# Substitutions at an antibody Fv interface with an Hpt domain

The target is an Hpt domain-containing protein from Pseudomonas viridiflava.

Target sequence: EGLRLAAGKPDLAADMLAMSLASLDADREAIRAARANDDIQGLIERVHRLHGATRYCGVPQLRTACQRAETLLKQNAPHTEDALDDLDKAITRLEAEARVTA

Starting Fv, numbered sequentially along each chain: VH: QVQLVQSGAELKKPGASVKLSCKASGYTFTNYWMSWVKQATGQGLEWIGEINPNNGNAYYNEKFKGRATLTADKSTSTAYMELRSLRSEDSAVYFCARNGVYRTLTIWGTGTTVTVSS VL: DIQMTQSPSSLSASVGDRVTITCKASDHIDNLVAWYQQKPGQAPRLLISGAKRLKTGVPSRFSGSGTGKDYTLTISSLQPEDFATYYCQQYYSYTYTFGGGTKVEIK

This is the structural model for those sequences.
Amino acid sequence: EGLRLAAGKPDLAADMLAMSLASLDADREAIRAARANDDIQGLIERVHRLHGATRYCGVPQLRTACQRAETLLKQNAPHTEDALDDLDKAITRLEAEARVTA
Amino acid sequence: QVQLVQSGAELKKPGASVKLSCKASGYTFTNYWMSWVKQATGQGLEWIGEINPNNGNAYYNEKFKGRATLTADKSTSTAYMELRSLRSEDSAVYFCARNGVYRTLTIWGTGTTVTVSS
Amino acid sequence: DIQMTQSPSSLSASVGDRVTITCKASDHIDNLVAWYQQKPGQAPRLLISGAKRLKTGVPSRFSGSGTGKDYTLTISSLQPEDFATYYCQQYYSYTYTFGGGTKVEIK
Repeated sequence: EGLRLAAGKPDLAADMLAMSLASLDADREAIRAARANDDIQGLIERVHRLHGATRYCGVPQLRTACQRAETLLKQNAPHTEDALDDLDKAITRLEAEARVTA
Repeated sequence: QVQLVQSGAELKKPGASVKLSCKASGYTFTNYWMSWVKQATGQGLEWIGEINPNNGNAYYNEKFKGRATLTADKSTSTAYMELRSLRSEDSAVYFCARNGVYRTLTIWGTGTTVTVSS
Repeated sequence: DIQMTQSPSSLSASVGDRVTITCKASDHIDNLVAWYQQKPGQAPRLLISGAKRLKTGVPSRFSGSGTGKDYTLTISSLQPEDFATYYCQQYYSYTYTFGGGTKVEIK
């Protein structure tokens, strides 16, 4: 998906990836802040926004982590903390991959 | 600023009922489940149940099922716990506690002492 | 119901001591363990969730560990404000259950 969006325009693809990376960092920090503040609505809103954004990037691991985190948050489920940890790791992994390909 | 303020001490006779209140402030009441916890004097903690204030769904410890009723009033941001057919063993401090994002009890109320004596 | 067997029920220790409190579940609880501190006349305070995750504002001398059925709260160097009763709690099942508590007293 990401490669198809970037076909024929290498400089534009790098700019789109860089913009996605900045957005990922902002979401990561917002999620971390909401976790520290026990802010369930803030967590739901930020994870939902990030989940929606994964439809436009070829990032199936991040999308799956977002879906699990959003589902468990809305259910007030006991494994929500694990799901949010996994989401944080998925963002970190994607950020590392983006820096290598940029 | 997040507070759970509980109703005052109660003195009851065996066989009576008591309804305790827990008023929440400083957060959106309907976004968090509310638990109730019993602590008899000098004893440990015992979970009674929890309620989702948004839809009224409640889950109970089997030990209290049939005697305890949890309700919530969205308009006043107040949770209630009613305990029926009181016995001397029900003498305790009763806490309300907000379930946090991870279902642990992150914010606790001030506690209400209930004394059941003949 | 999943029982939480906490030991010891009380202990005496000096400031600076390392304190270890254990909690054994009657069934596997997948690290869904919380630890609370309670001082006389006060409501409990959440210290740790998920067996090992220290909550914001809790001193780093507190730590949690364990897997399966066996969980431990450790205070690496006791301070005067740490003399209190400590409770474990499982939140794996629909019915939360607490350990019986451990009273930590000054020696």

All structures and outcomes here are computed, and none has been confirmed by experiment.

## The light chain CDRs and heavy CDR-H3

The first variant is heavy N55D + N99R with light R53K + S93T. Of these, only light R53 has steady contacts, forming salt bridges with target E81, D82 and D85 while sitting near the like-charged target R35. With these changes, the complex is predicted to be less stable, so the start remains the best design so far. Light K53 keeps the bridges to D82 and D85, and heavy R99 hydrogen-bonds to target N76. The lost E81 bridge may matter, as may a lost bond from heavy Y32 to the target I40 backbone.

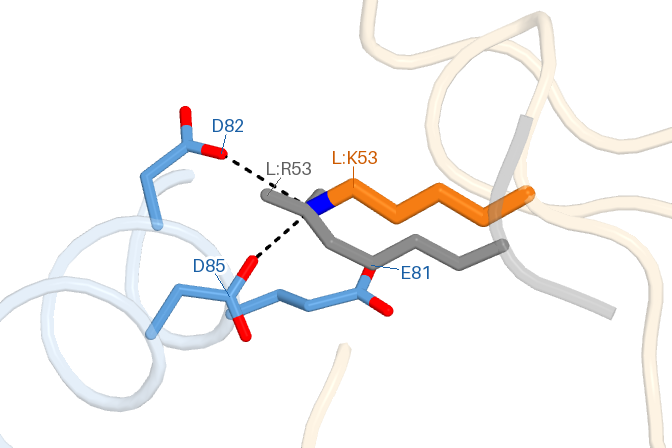
Light R53K beside target E81, D82 and D85, with the old side chain gray, the new one orange and target residues blue. Dashes in these pictures mark polar contacts in a single prediction; a bond that most other predictions lack is treated as absent in the text.

Light V33L + Y92D changes two residues with no steady hold on the target. Predicted recognition is far poorer than for the start, and the model cannot place the Fv reliably. The contacts offer no explanation.

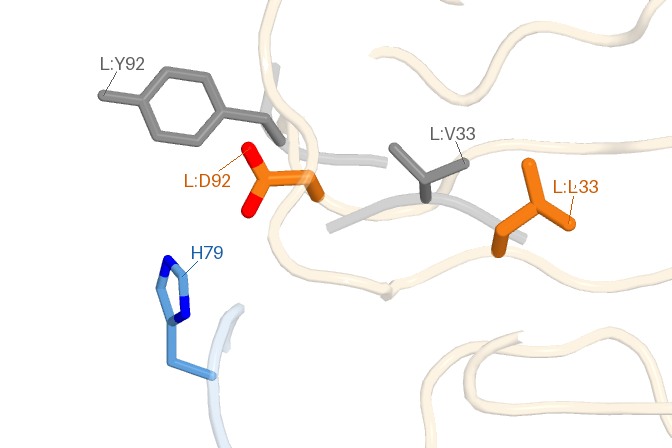
Light V33L + Y92D, shown with target H79.

Next is heavy N31Y + Y32F + Y102R. N31 grazes target I40 and Q41, while Y32 hydrogen-bonds to the backbone of target D38 and I40. Y102 bonds to target R35 and lies against T80, E81 and L84. This is probably a far weaker binder, with no convincing modelled arrangement. Both tyrosine hydroxyls are gone, and an arginine facing R35 could be repelled.

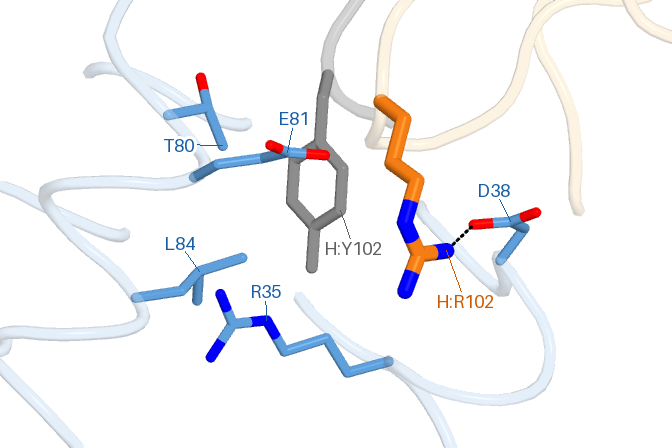
Heavy Y102R with target R35, D38, T80, E81 and L84.

In heavy N99K with light L32V + Y96D, only light L32 starts with steady contacts, resting on target P78 and H79. The complex is predicted to be far more stable, making this the best design so far. Light V32 still covers P78, the other new residues make no steady contact, and light R53 is no longer close to target R35. Less repulsion may help, but the contacts explain little of so large a gain.

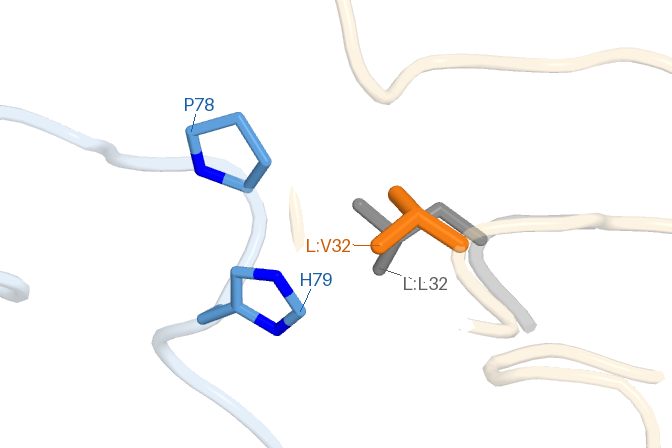
Light L32V beside target P78 and H79.

## Heavy CDR-H1 and light CDR-L2

Building on that design, heavy Y32H with light G50K replaces the tyrosine bonded to the target D38 and I40 backbone and a glycine that brushes target E81. Predicted recognition is far poorer. Heavy H32 keeps only the D38 bond, and light K50 gains a salt bridge to target D82. However, light D30 leaves target H79 and ends up near the like-charged D82, while heavy V101 loses target L43. The new bridge apparently cannot pay for these disturbances.

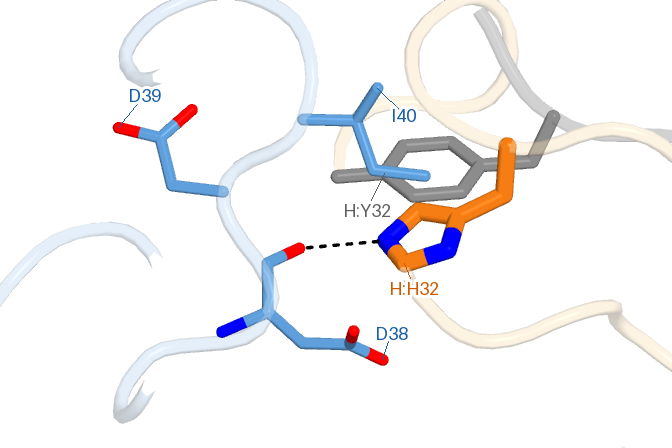
Heavy Y32H beside target D38, D39 and I40.

Heavy W33N with light R53K alters a tryptophan that skims target N76 and the arginine now bridging target D82 and D85. The result is probably a stronger binder, and both substitutions are carried forward. Heavy N33 makes no steady contact, and light K53 reproduces the arginine's contacts. Lysine seems sufficient for this acidic helix, though the source of the gain is unclear.

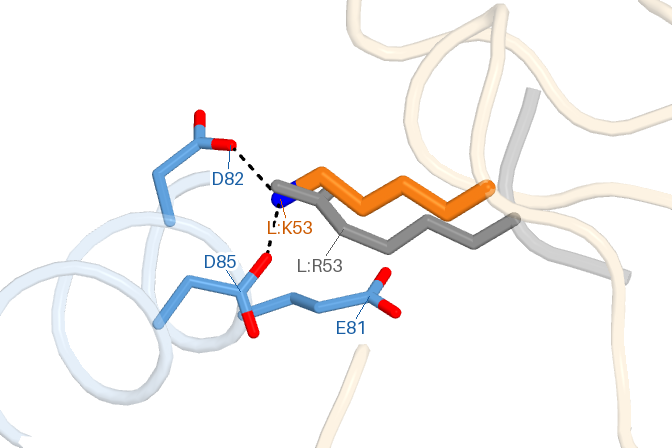
Light R53K facing target E81, D82 and D85.

Heavy Y32F + Y102F removes just the hydroxyls from the tyrosines bonded to the target D38 and I40 backbone and to target R35. The complex is predicted to be less stable. Both rings still pack, F32 on target D38 and I40 and F102 on target R35, T80, E81 and L84, but the hydrogen bonds vanish. This suggests that at least one hydroxyl matters.

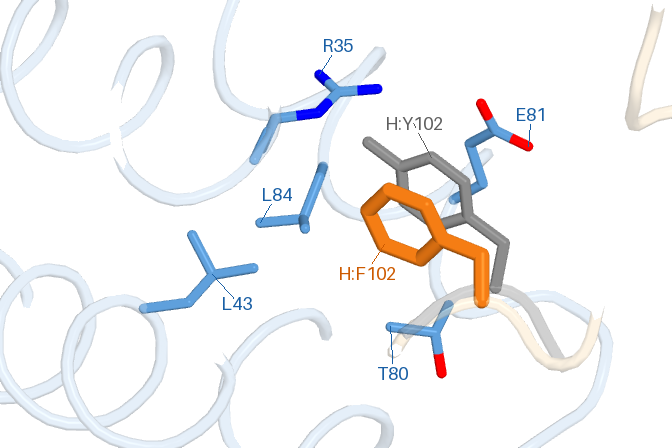
Heavy Y102F among target R35, L43, T80, E81 and L84.

## The contacts around target D38 and N76 to E81

Heavy Y32M + V101T + R103N with light S49I changes Y32 and three other contact residues. Heavy V101 rests on target D38, I40 and L43, heavy R103 lies along target N76 to P78, and light S49 bonds to target E81. Predicted recognition is far poorer, and no dependable complex emerges. Threonine may be too polar for I40 and L43, and isoleucine cannot replace the serine's bond, but these effects cannot be separated.

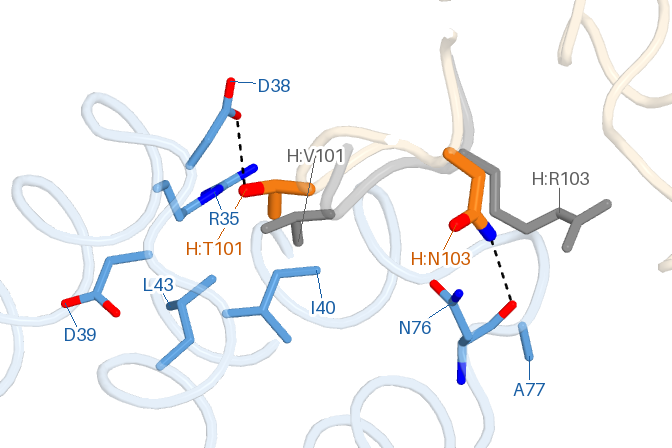
Heavy V101T + R103N with target R35, D38, I40, L43, N76 and A77.

Heavy A58T + K99I with light Y92D + Y94R changes peripheral residues, of which only light Y92 even grazes the target, at P78 and H79. This is probably a stronger binder and becomes the best design so far. Heavy I99 lightly touches target I40 and N76, heavy G100 and R103 gain hydrogen bonds to N76, and heavy T106 packs against target D38. CDR-H3 may be better seated, though no single substitution can take credit. Y92D was also in the second variant, so that loss probably reflects V33L or the different background.

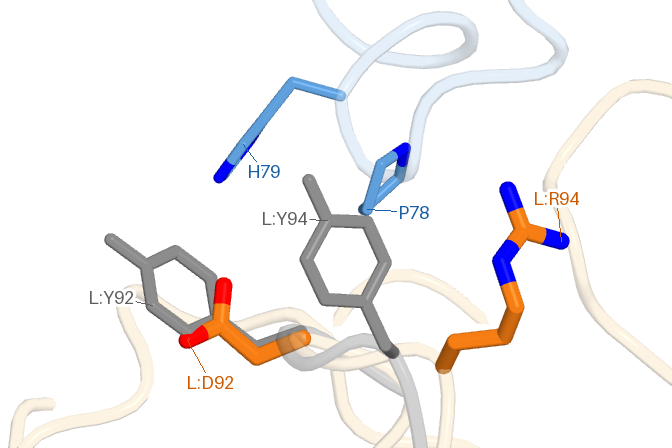
Light Y92D + Y94R with target P78 and H79.

Light D30G + S49Y + G50S + K53Y replaces D30, which bonds to target H79, and the residues facing target E81, D82 and D85. The complex is predicted to be far less stable, and the Fv shifts. Light S50 bonds to E81, but G30, Y49 and Y53 make no steady contact. Losing the salt bridges and the H79 bond together is a likely cause.

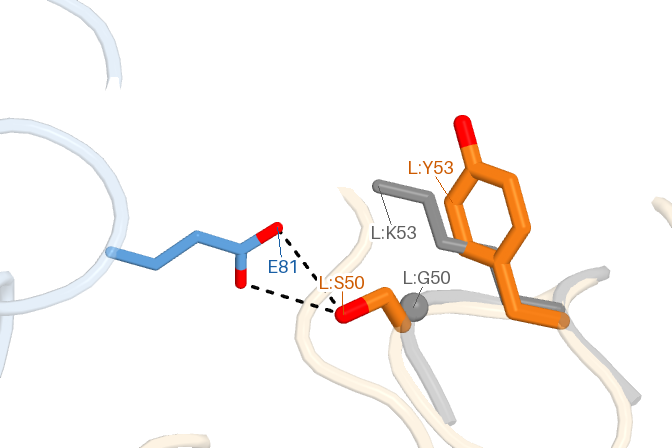
Light G50S + K53Y near target E81, with the earlier binder laid onto the new pose.

Heavy Y102N with light S49Y + D92Y changes the partners of target R35 and E81, plus an aspartate that grazes target P78. Predicted recognition is far poorer. Heavy N102 bonds to the E81 backbone instead of R35, and light Y49 lies against E81 without bonding. Heavy G100, V101 and R103 all lose their bonds to target N76, suggesting that the disruption spreads along CDR-H3.

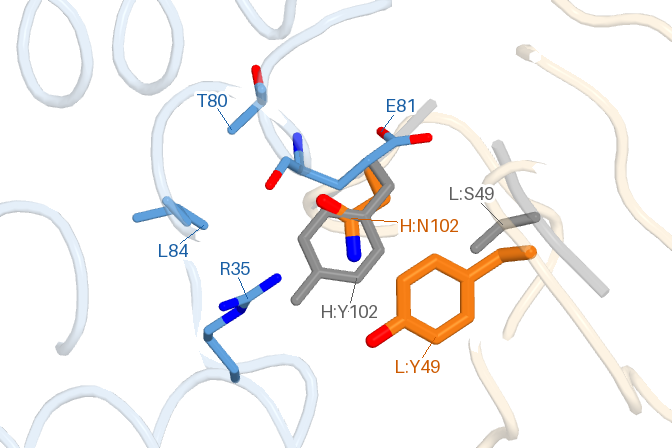
Heavy Y102N and light S49Y with target R35, T80, E81 and L84.

In heavy N33G with light D92E + R94Y, the only original contact is the faint one between light D92 and target P78. This probably binds about as well as the best design so far and is not kept. Light Y94 gains a bond to the target Q75 backbone, while heavy R103 loses its bond to target N76. These may cancel, and the positions appear tolerant.

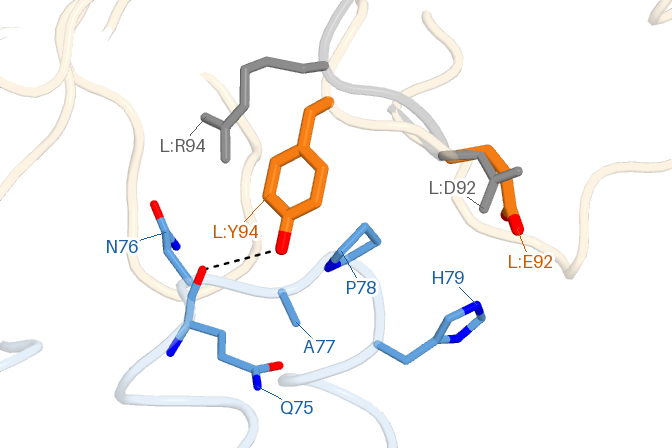
Light D92E + R94Y along target Q75 to H79.

## Heavy position 32 and the wider interface

Heavy Y32E + R103M with light Y91R + D92E replaces the tyrosine at target D38 and I40, the arginine bonded to target N76, and two residues at target P78. The complex is predicted to be far less stable and has no trustworthy geometry. A glutamate near D38 and D39 invites repulsion, and methionine cannot make the arginine's side-chain bond.

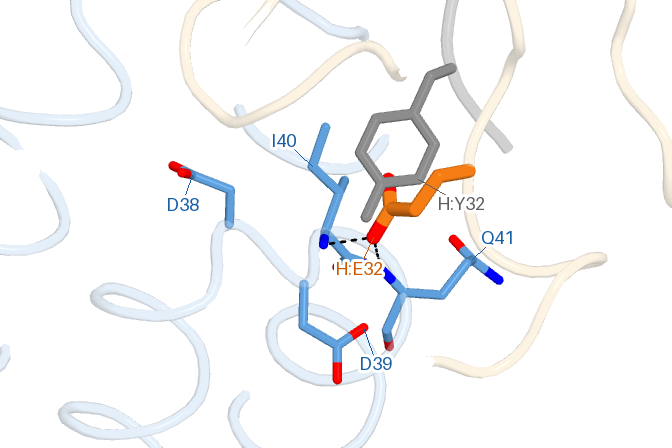
Heavy Y32E with target D38, D39, I40 and Q41.

Heavy Y32K + R98L + T106S with light Y91N changes three partners of target D38: Y32 at its backbone, R98 through a salt bridge and T106 through a hydrogen bond. Light Y91 rests on target P78. Predicted recognition is far poorer, with no well-defined placement of the Fv. Dismantling the network around D38 is a plausible reason.

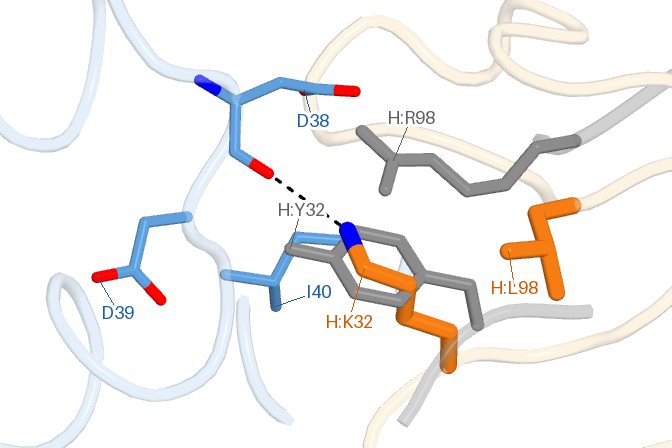
Heavy Y32K + R98L with target D38, D39 and I40.

Heavy I99K with light V32L + K53R restores earlier residues. Heavy I99 brushes target I40 and N76, light V32 covers target P78 and H79, and light K53 bridges target D82 and D85. This is probably a weaker binder. Light R53 adds a bridge to target E81, but heavy G100 and R103 lose their N76 bonds and light Y91 leaves P78. The grip on that loop may be worth more than the added bridge.

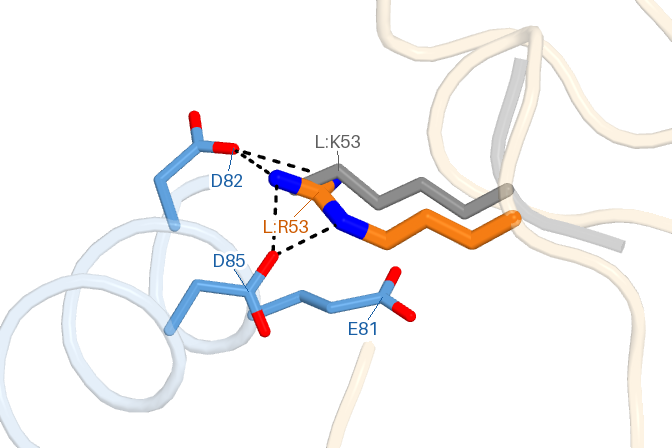
Light K53R facing target E81, D82 and D85.

Heavy Y32R + T106N changes two residues that hydrogen-bond to target D38, with Y32 also holding target I40. The complex is predicted to be less stable. Both new residues bond to D38, and R32 adds a salt bridge, but it gives up I40, and heavy R103 loses its N76 bond. Complementary charge seems a poor exchange for the tyrosine's fit.

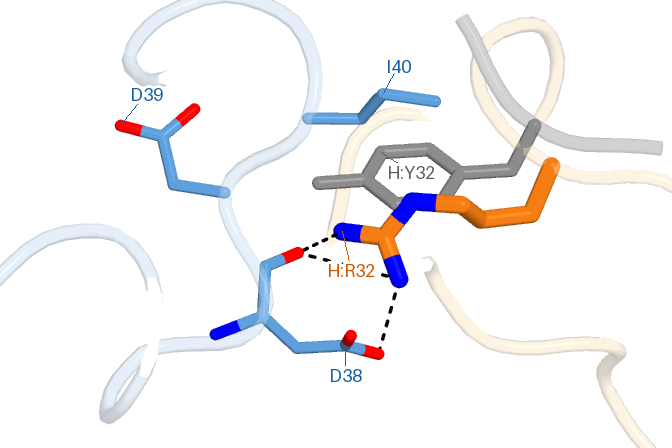
Heavy Y32R beside target D38, D39 and I40.

Heavy Y32R + R103W with light K53H alters contacts with target D38 and I40, the N76 loop, and D82 and D85, respectively. Predicted recognition is far poorer, and the Fv docks differently. Heavy R32 is nearly disengaged, heavy W103 sits on target E81, D82 and D85, and light H53 moves to target E29, R32 and A33. Changing all three regions probably leaves too little to hold the original orientation.

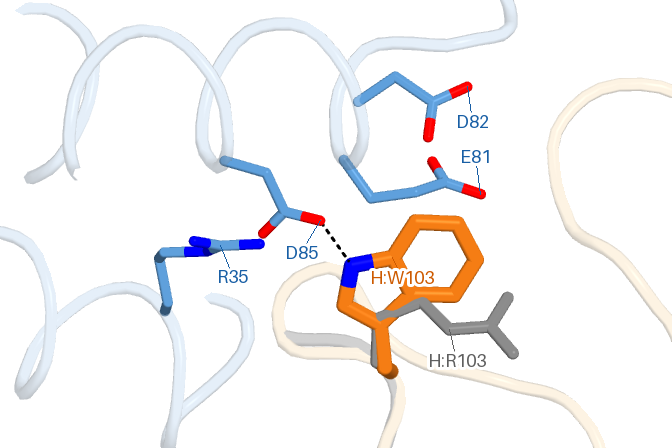
Heavy R103W with target R35, E81, D82 and D85, with the earlier binder laid onto the new pose.

Heavy Y32W with light D30Y + Y91W puts larger aromatics at the contacts with target D38 and I40, H79, and P78, respectively. This is probably a far weaker binder, and the model settles on no reliable complex. The rings may crowd these sites, and tryptophan lacks the tyrosine hydroxyl.

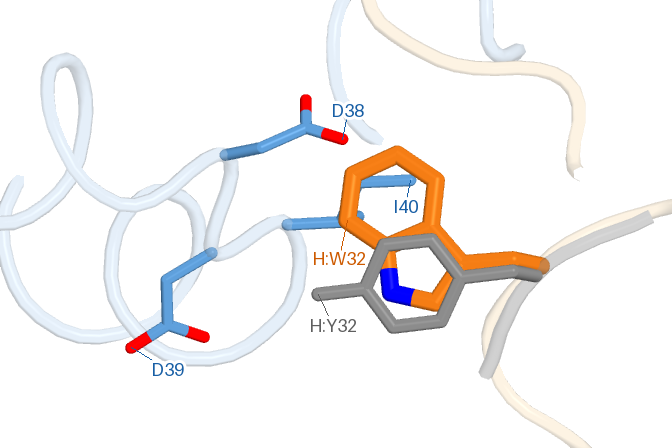
Heavy Y32W near target D38, D39 and I40, with the variant laid onto the earlier design's pose.

## What this target wants

The best design overall is the ninth variant, carrying heavy W33N + A58T + N99I and light L32V + R53K + Y92D + Y94R + Y96D. It is predicted to bind far better than the start, with a confidently modelled interface.

Final sequence: VH: QVQLVQSGAELKKPGASVKLSCKASGYTFTNYNMSWVKQATGQGLEWIGEINPNNGNTYYNEKFKGRATLTADKSTSTAYMELRSLRSEDSAVYFCARIGVYRTLTIWGTGTTVTVSS VL: DIQMTQSPSSLSASVGDRVTITCKASDHIDNVVAWYQQKPGQAPRLLISGAKKLKTGVPSRFSGSGTGKDYTLTISSLQPEDFATYYCQQYDSRTDTFGGGTKVEIK

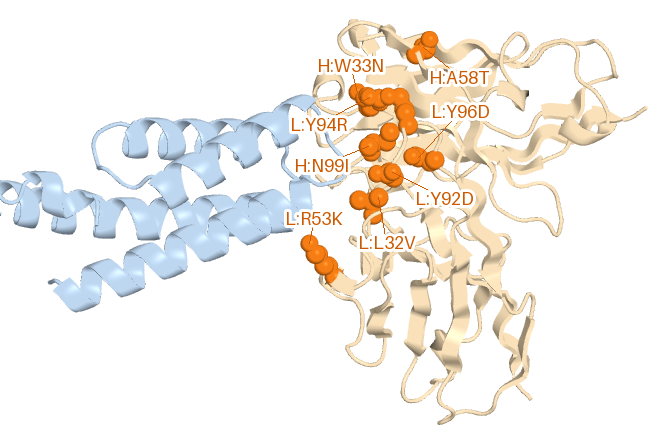
The final complex, with the target pale blue, the binder pale orange and side chains that differ from the start as orange spheres.

Around target D38, I40 and L43, the predictions favor tyrosine at heavy 32, a positive charge at heavy 98, a hydrogen-bonding threonine at heavy 106 and a compact hydrophobic residue at heavy 101. Every variant that replaces heavy Y32 or Y102, the partner of target R35, does worse, although always alongside other substitutions.

On the target loop from N76 to H79, they favor hydrogen bonds from the heavy CDR-H3 backbone and R103, a polar partner at light D30, and packing from light V32 and Y91. The acidic helix at target E81, D82 and D85 suits lysines at light 53 and 55 and a small hydrogen-bond donor at light 49.

The predicted gains come from changing peripheral residues and making conservative swaps at contacts. The predictions argue against stripping the tyrosine hydroxyls, putting bulk at light 49, placing like charges near target R35 or D38, and adding a salt bridge at the expense of existing contacts.